# Side-chain swaps in a minibinder against a bacterial PIN domain-containing protein

The target is a bacterial PIN domain-containing protein.

Target sequence: MGVNYLIDTHILLWWLFNDPKLNAECQDIIRNPAHRIIVSSVSAWEIATKYRIGKLPEAKQIVEEYSQILHRAKFIELAITSAHALRAGSLPIAHRDPFDRMIMAQAEIEHMPVITYDEAFQTGLIQVIPNRKQP

Starting minibinder: MNYEEQIDELLKEVVVAAEEGDEERIEELLKQIFEKIKKLKSKAVKLKINLVLIAQGLEMPEEMRKEDF

A model of the two together, with the target as the first chain:
Amino acid sequence: MGVNYLIDTHILLWWLFNDPKLNAECQDIIRNPAHRIIVSSVSAWEIATKYRIGKLPEAKQIVEEYSQILHRAKFIELAITSAHALRAGSLPIAHRDPFDRMIMAQAEIEHMPVITYDEAFQTGLIQVIPNRKQP
Amino acid sequence: MNYEEQIDELLKEVVVAAEEGDEERIEELLKQIFEKIKKLKSKAVKLKINLVLIAQGLEMPEEMRKEDF
């Protein structure tokens, strides 16, 4: 069984857009065929929301072809269960973003490290890559 | 034909070259795509390019990757 990595929405978008903000360490992890790259269904909600409100106009194709794009990227979608949602709502942390809280809760419950640059994930509840000591 | 349409045609050739394993042709085609995307500066077209490359198991050339849009 390969290593599972849950990626946040920004990492997903940077991978799909081939954005130089995604550093070489994260790229190496994501493209390694021994790794299983997991994307929460909450990222679909976040992307669709940002597209609708005009904050992500370049994502039209992602919204329209989401499942096919994940399949072509060989990413595995993680559905949200009520256990995930209840934990996301009750996490004992100050961070308020519901999309981030869902990813945190799923990572905790499913025992997966999260690839993210967002320091809000450095809660001690989950493993985060890259380590917050590095930019 | 505008730059986006030219890129679409070049991407079709990338797919054929990848299926044939013609690495030199792939490199030539990607250089042409890069020069056109530099002028077009469209994130949506960059996404389209990258999705084709992902599907073929190809990587974006370093020069294209570092280009700011």
């Amino acid at each position: 069984m390969g290593v599972n990595y849950l990626i946040d929405t920004h990492i997903l978008l940077w991978w799909l857009f081939n954005d130089p903000k995604l550093n070489a360490e994260c790229q190496d992890i994501i493209r390694n065929p021994a790794h299983r790259i997991i994307v929460s269904s909450v990222s679909a909600w976040e992307i669709a929301t940002k597209y609708r409100i005009g904050k992500l106009p370049e994502a039209k194709q992602i919204v329209e072809e989401y499942s096919q794009i994940l399949h072509r990227a060989k990413f595995i979608e993680l559905a949200i269960t009520s256990a995930h949602a209840l934990r996301a709502g009750s996490l004992p942390i100050a961070h308020r973003d519901p999309f981030d809280r869902m990813i945190m809760a799923q990572a905790e419950i499913e025992h997966m490290p999260v690839i993210t640059y967002d320091e809000a994930f450095q809660t001690g509840l989950i493993q985060v890559i890259p380590n917050r000591k590095q930019p | 034909m505008n730059y986006e349409e030219q890129i679409d045609e070049l991407l079709k050739e990338v797919v054929v070259a990848a299926e044939e394993g013609d690495e030199e042709r792939i490199e030539e085609l990607l250089k042409q795509i890069f020069e056109k995307i530099k002028k077009l500066k469209s994130k949506a077209v960059k996404l389209k390019i990258n999705l084709v490359l992902i599907a073929q198991g190809l990587e974006m050339p370093e020069e294209m990757r570092k280009e700011d849009f």

All structures and changes in binding described here are computed predictions rather than measurements.

## 1. A44M, N50W, I54F and M60T

Four binder residues change together. Ala44 grazes target Glu58, Asn50 hydrogen-bonds to the backbone of target Trp15 and Leu16, and Ile54 and Met60 contact target Ala73 and Asn18, respectively. Predicted affinity falls sharply relative to the starting design, which remains the incumbent. No reliable complex emerges; the bulkier side chains may crowd the interface.

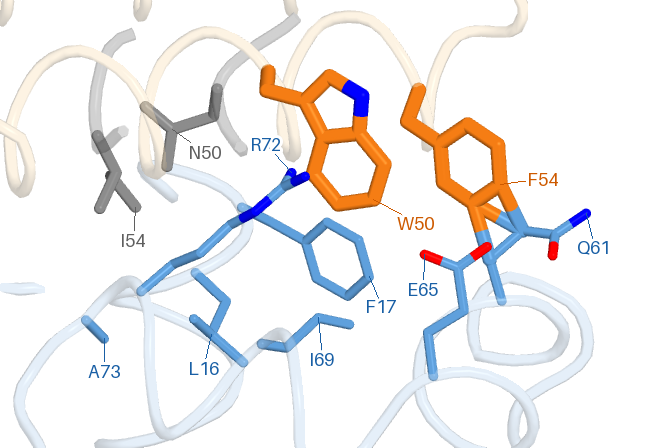
N50W and I54F near target Leu16, Phe17 and Ala73, with old side chains gray, new ones orange and target residues blue. The close-ups each come from a single predicted structure, whose polar contacts are dashed; the text counts only contacts that most of the models share.

## 2. E19K

This swap reverses the charge of Glu19, a first-helix residue without lasting target contact. The variant shows essentially unchanged predicted binding and is not kept. Lys19 is equally uninvolved, although binder Arg65 loses hydrogen bonds to target Asn18 and Leu22.

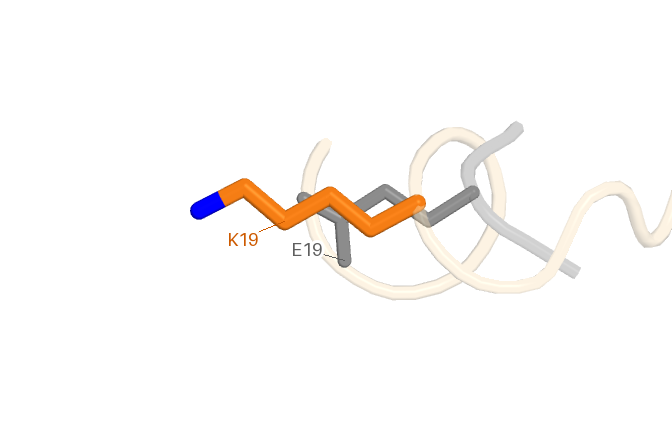
E19K, with no target residue close enough to draw.

## 3. K43L, K46E, L47I and A55G

In helix 3, Lys43 contacts target Glu58, Lys46 hydrogen-bonds to target Asn18's backbone, Leu47 nestles against target Leu16, Phe17 and Ile62, and Ala55 meets target Arg72. Affinity is estimated to be far below the incumbent's. The pose is uncertain; lost positive charge, altered packing or a glycine-weakened helix could each contribute.

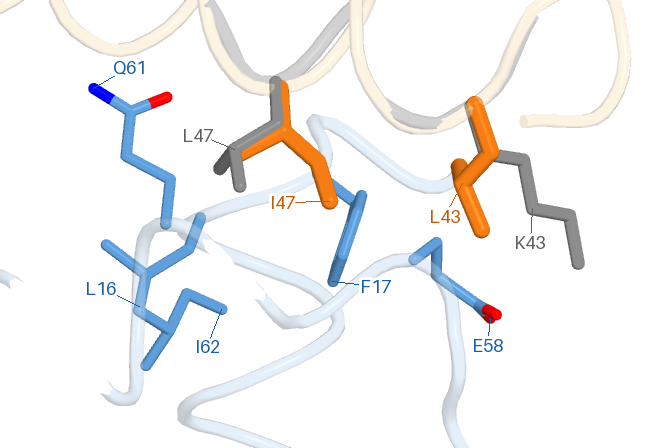
L47I and K43L on the incumbent's pose, near target Leu16, Phe17, Glu58 and Ile62.

## 4. E59H

Histidine replaces Glu59, a loop residue salt-bridged to target Arg31. Predicted affinity stays level, and the incumbent stands. His59 rests against target Trp15 instead, suggesting that the bridge is replaceable.

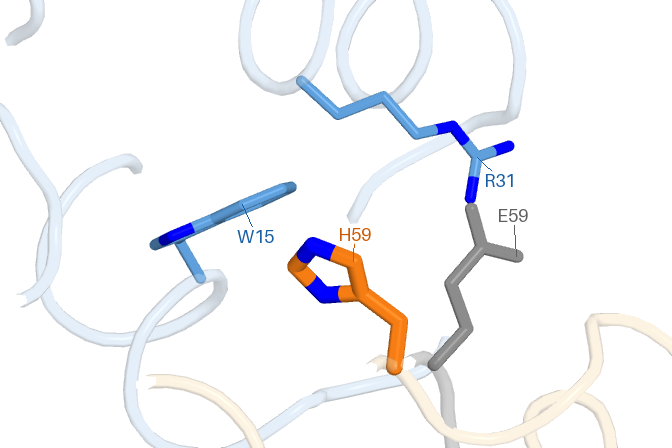
E59H with target Trp15 and Arg31.

## 5. M60L

Met60, in the same loop, lies against target Asn18 and becomes leucine. Modelled binding is about the same, so methionine stays. Leu60 only brushes Asn18, implying that close contact there is not essential.

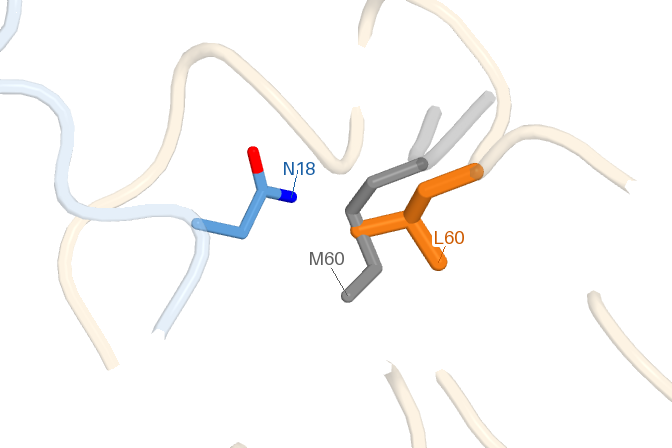
M60L with target Asn18.

## 6. L47I, I54L, A55V and E59R

These swaps alter Leu47 at the target's hydrophobic patch, Ile54 and Ala55 beside target Ala73 and Arg72, and Glu59 opposite target Arg31. Estimated affinity is lower than the incumbent's. Without a dependable pose, repulsion between arginines and poorer packing remain only possibilities.

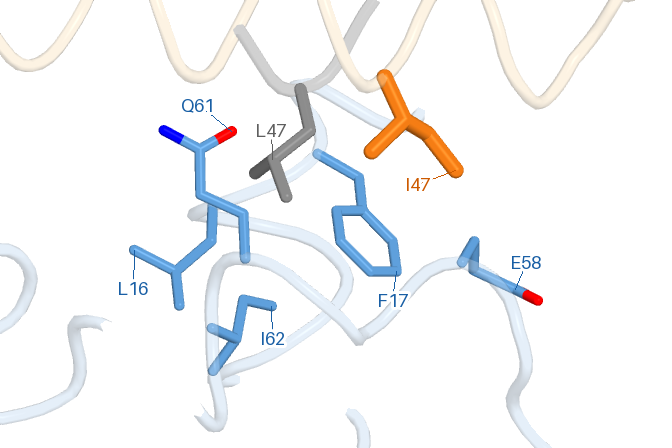
L47I near target Leu16, Phe17 and Ile62.

## 7. L51I

Leu51, in helix 3 against target Gln61 and Ile69, becomes its isomer. Predicted affinity rises, making this design the incumbent. Ile51 keeps both partners, while binder Met60 leaves target Asn18. Branching nearer the backbone may fit better, though the contacts do not explain the gain.

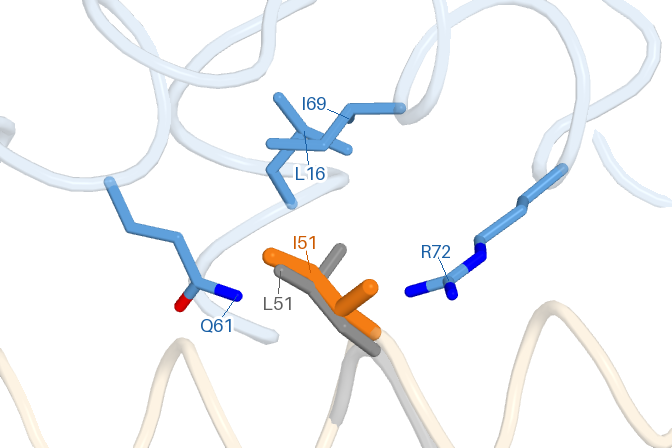
L51I with target Leu16, Gln61, Ile69 and Arg72.

## 8. E59D

This swap shortens Glu59, the partner of target Arg31. Predicted binding is practically unchanged, and the swap is dropped. Asp59 retains the salt bridge, consistent with a tolerant loop position.

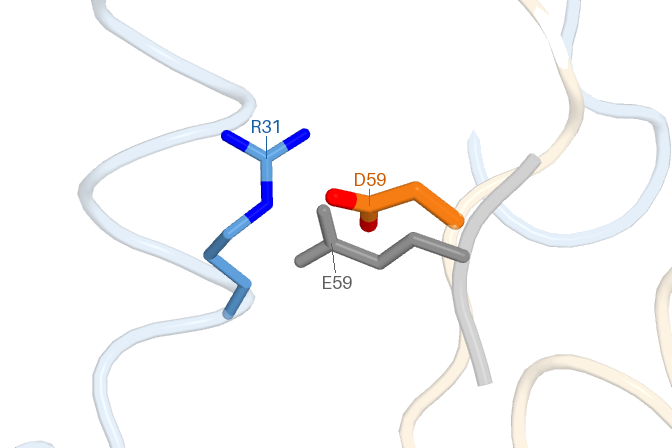
E59D with target Arg31.

## 9. N50Y

Tyrosine replaces Asn50, which hydrogen-bonds from helix 3 to the backbone of target Trp15 and Leu16. Estimated affinity is far lower than the incumbent's. No credible pose is found, probably because the ring cannot reproduce the compact amide's bonding geometry.

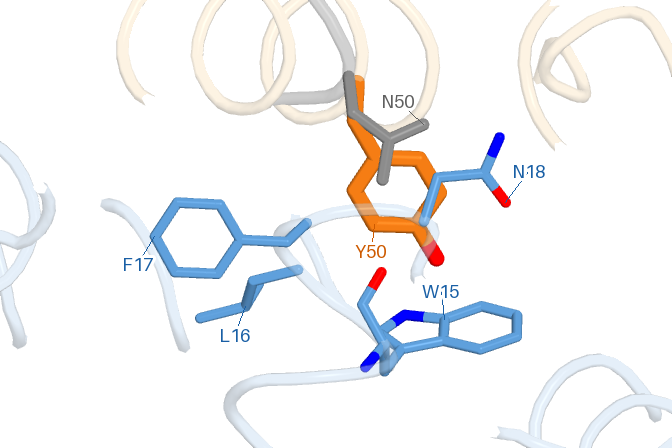
N50Y on the incumbent's pose, near target Trp15, Leu16, Phe17 and Asn18.

## 10. K43F, N50T, I51H and D68Y

Besides backbone-binding Asn50, this design changes Lys43 beside target Glu58, Ile51 against target Gln61 and Ile69, and Asp68 against target Pro20. Predicted affinity drops steeply. The complex is unreliable; losing Asn50's amide is one plausible cause among several.

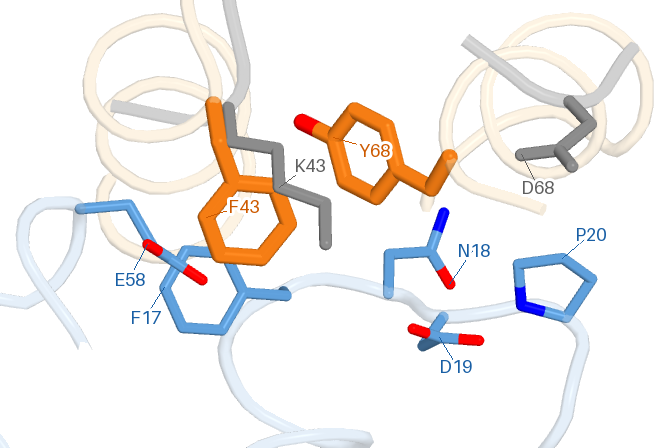
K43F and D68Y on the incumbent's pose, near target Phe17, Pro20 and Glu58.

## 11. I54T

Ile54, which in the incumbent touches target Trp15 and Ala73, becomes threonine. The variant shows much poorer predicted binding, with no settled pose. A smaller, polar side chain presumably covers this hydrophobic surface inadequately.

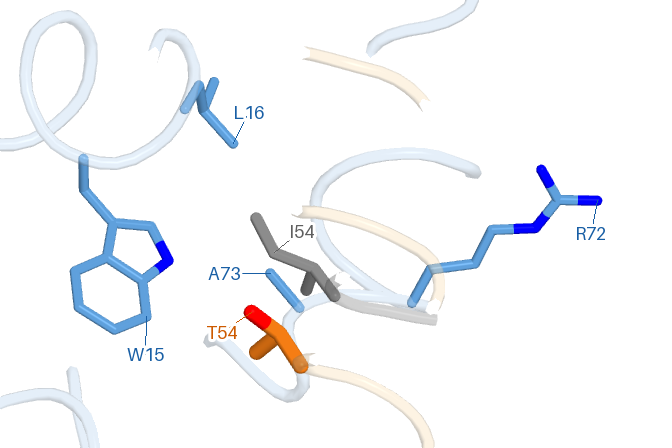
I54T with target Trp15, Leu16, Arg72 and Ala73.

## 12. L30I, I54L, E59D and D68P

Leu30, in helix 2, has no regular target partner; Ile54 meets target Trp15 and Ala73, Glu59 target Arg31, and Asp68 target Pro20. Affinity is estimated to be below the incumbent's. Asp59 keeps its bridge, but Leu54 loses Ala73, Pro68 loses Pro20, and binder Ile51 loses target Gln61. This reduced packing may outweigh a new salt bridge between binder Lys43 and target Glu58.

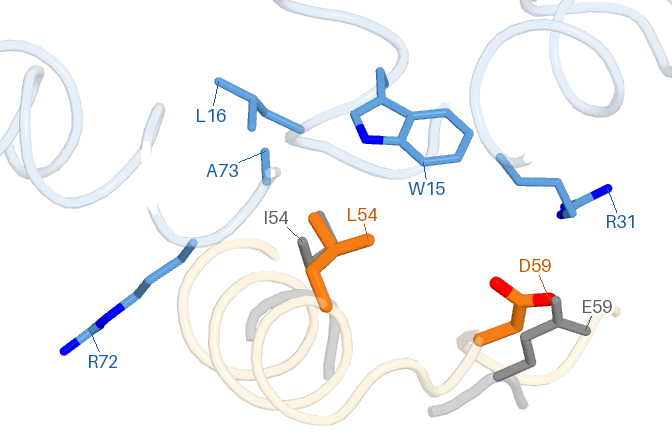
I54L and E59D with target Trp15, Arg31 and Ala73.

## 13. A44W

Ala44, in helix 3 and just reaching target Glu58, becomes tryptophan. Predicted affinity falls sharply. The pose is undetermined, but there is probably too little room for the indole ring.

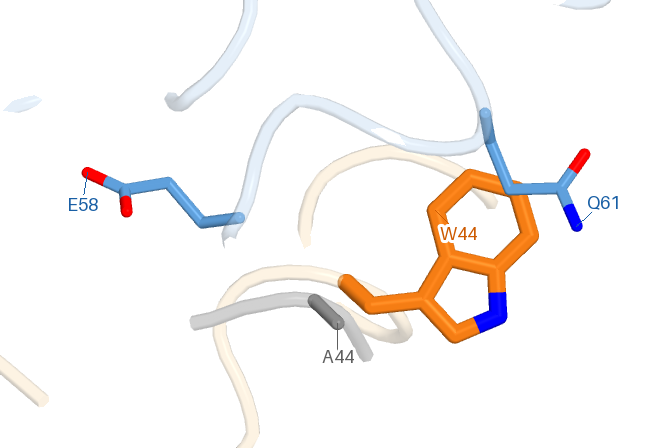
A44W with target Glu58 and Gln61.

## 14. E67Y

Tyrosine replaces Glu67, a loop residue near the C-terminus without sustained target contact. The variant shows much better predicted binding and becomes the incumbent. Tyr67 itself gains no steady partner, yet binder Asn50 adds a hydrogen bond to target Asn18, Met60 returns to that residue, and binder Arg65 meets target Pro20. The effect appears indirect, perhaps through settling the binder's tail.

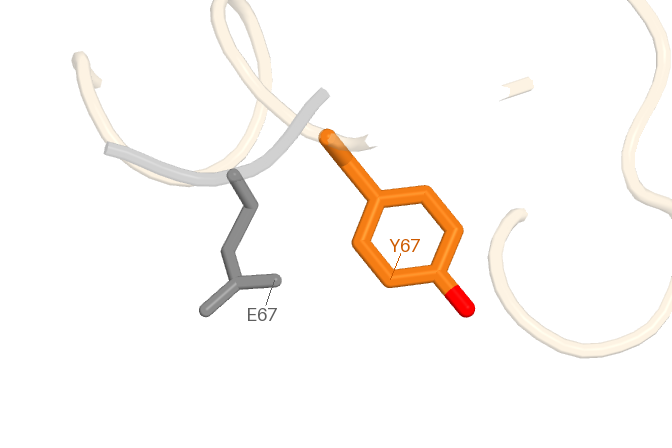
E67Y, with the earlier binder laid onto the new pose and no target residue close enough to draw.

## 15. V15I, E19K, I37A and L40V

Binder Val15 and Glu19 lie in helix 1, and Ile37 and Leu40 in helix 2; none consistently touches the target. Estimated affinity exceeds the incumbent's, and all four swaps are carried forward. No contacts change to explain this. Internal repacking is conceivable, but no single swap can be credited, and E19K alone was neutral earlier.

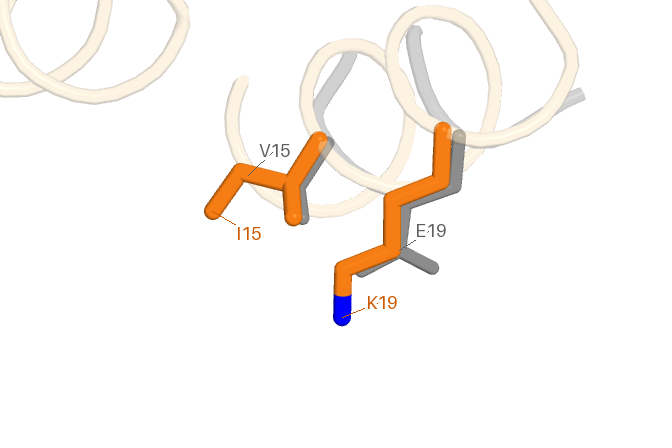
V15I and E19K, with no target residue close enough to draw.

## 16. L47Y, K48H, N50S and I51Q

Along helix 3, Leu47 covers target Leu16, Phe17 and Ile62, Lys48 skims target Gln61, Asn50 bonds to target Trp15, Leu16 and Asn18, and Ile51 contacts target Gln61 and Ile69. Predicted affinity declines steeply. No trustworthy pose results; hydrophobic packing and hydrogen bonding are probably disturbed together.

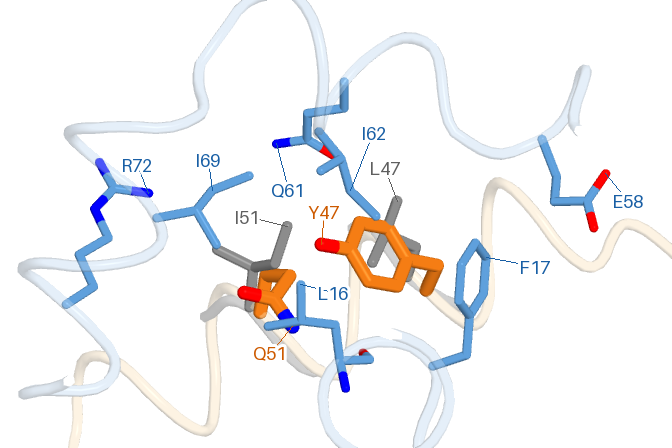
L47Y and I51Q on the incumbent's pose, near target Leu16, Phe17, Gln61 and Ile69.

## 17. L47W, K48S, I54T and A55D

Leu47 and Lys48 change again, alongside Ile54, against target Trp15 and Ala73, and Ala55, against target Arg72. Modelled binding is much poorer than the incumbent's, and the pose is unreliable. I54T was already damaging alone, so the other swaps cannot be judged.

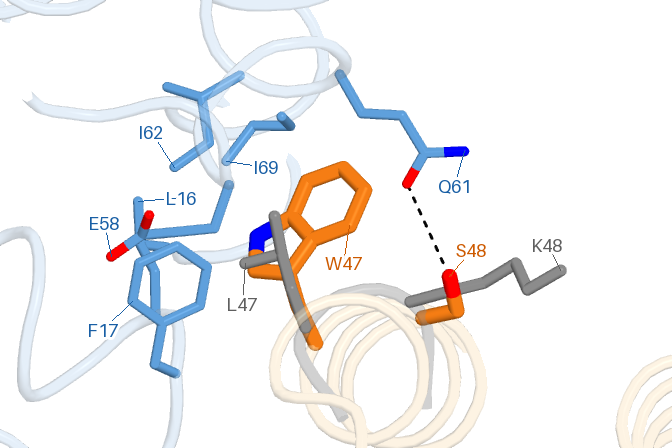
L47W and K48S near target Leu16, Phe17, Gln61 and Ile62.

## 18. M60A

This swap trims Met60, the loop residue against target Asn18. Estimated affinity is far below the incumbent's. Ala60 scarcely reaches Asn18, and binder Asn50 loses its hydrogen bond there. Since leucine was tolerated earlier with similarly slight contact, bulk may matter mainly for supporting the surrounding structure.

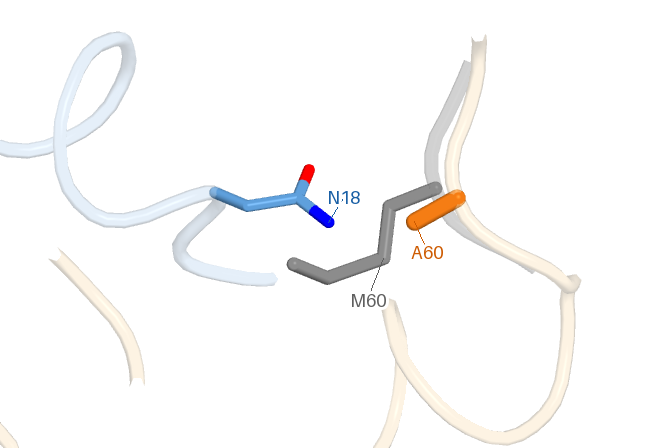
M60A with target Asn18.

## What the predictions favor

The best is design 15, carrying V15I, E19K, I37A, L40V, L51I and E67Y. It has a confidently modelled interface and far stronger predicted binding than the starting design.

Final minibinder: MNYEEQIDELLKEVIVAAKEGDEERIEELLKQIFEKAKKVKSKAVKLKINIVLIAQGLEMPEEMRKYDF

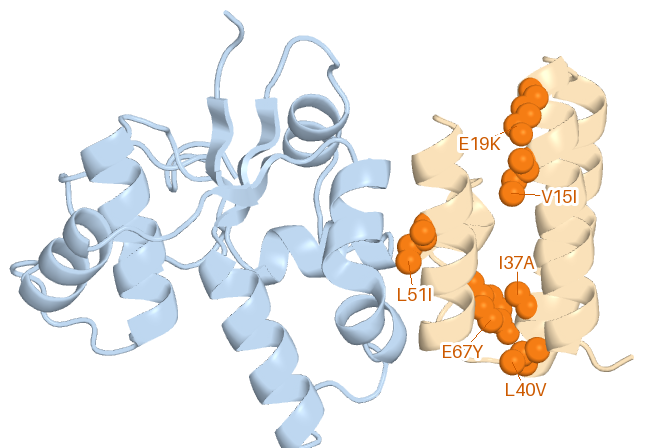
The final complex, with the target pale blue, the binder pale orange and side chains differing from the start as orange spheres.

Helix 3 carries most of the interface. The predictions favor aliphatic side chains there: Leu47 against target Leu16, Phe17 and Ile62, Ile51 against target Gln61 and Ile69, and Ile54 against target Trp15 and Ala73. Between them, Asn50 supplies a compact amide for the target's backbone and Asn18. Binder Lys43, Lys46 and Ala55 flank this core, though, like Leu47, they were never changed alone.

Beyond that helix, the predictions favor a sizeable hydrophobic residue at binder position 60 and tyrosine at 67, with Arg65 lying against target Asn18 and Pro20. Position 59 is permissive, and its salt bridge is absent from the final model. The clearest changes to avoid are large aromatics at 44 and 50, polar threonine at 54, and truncation to alanine at 60.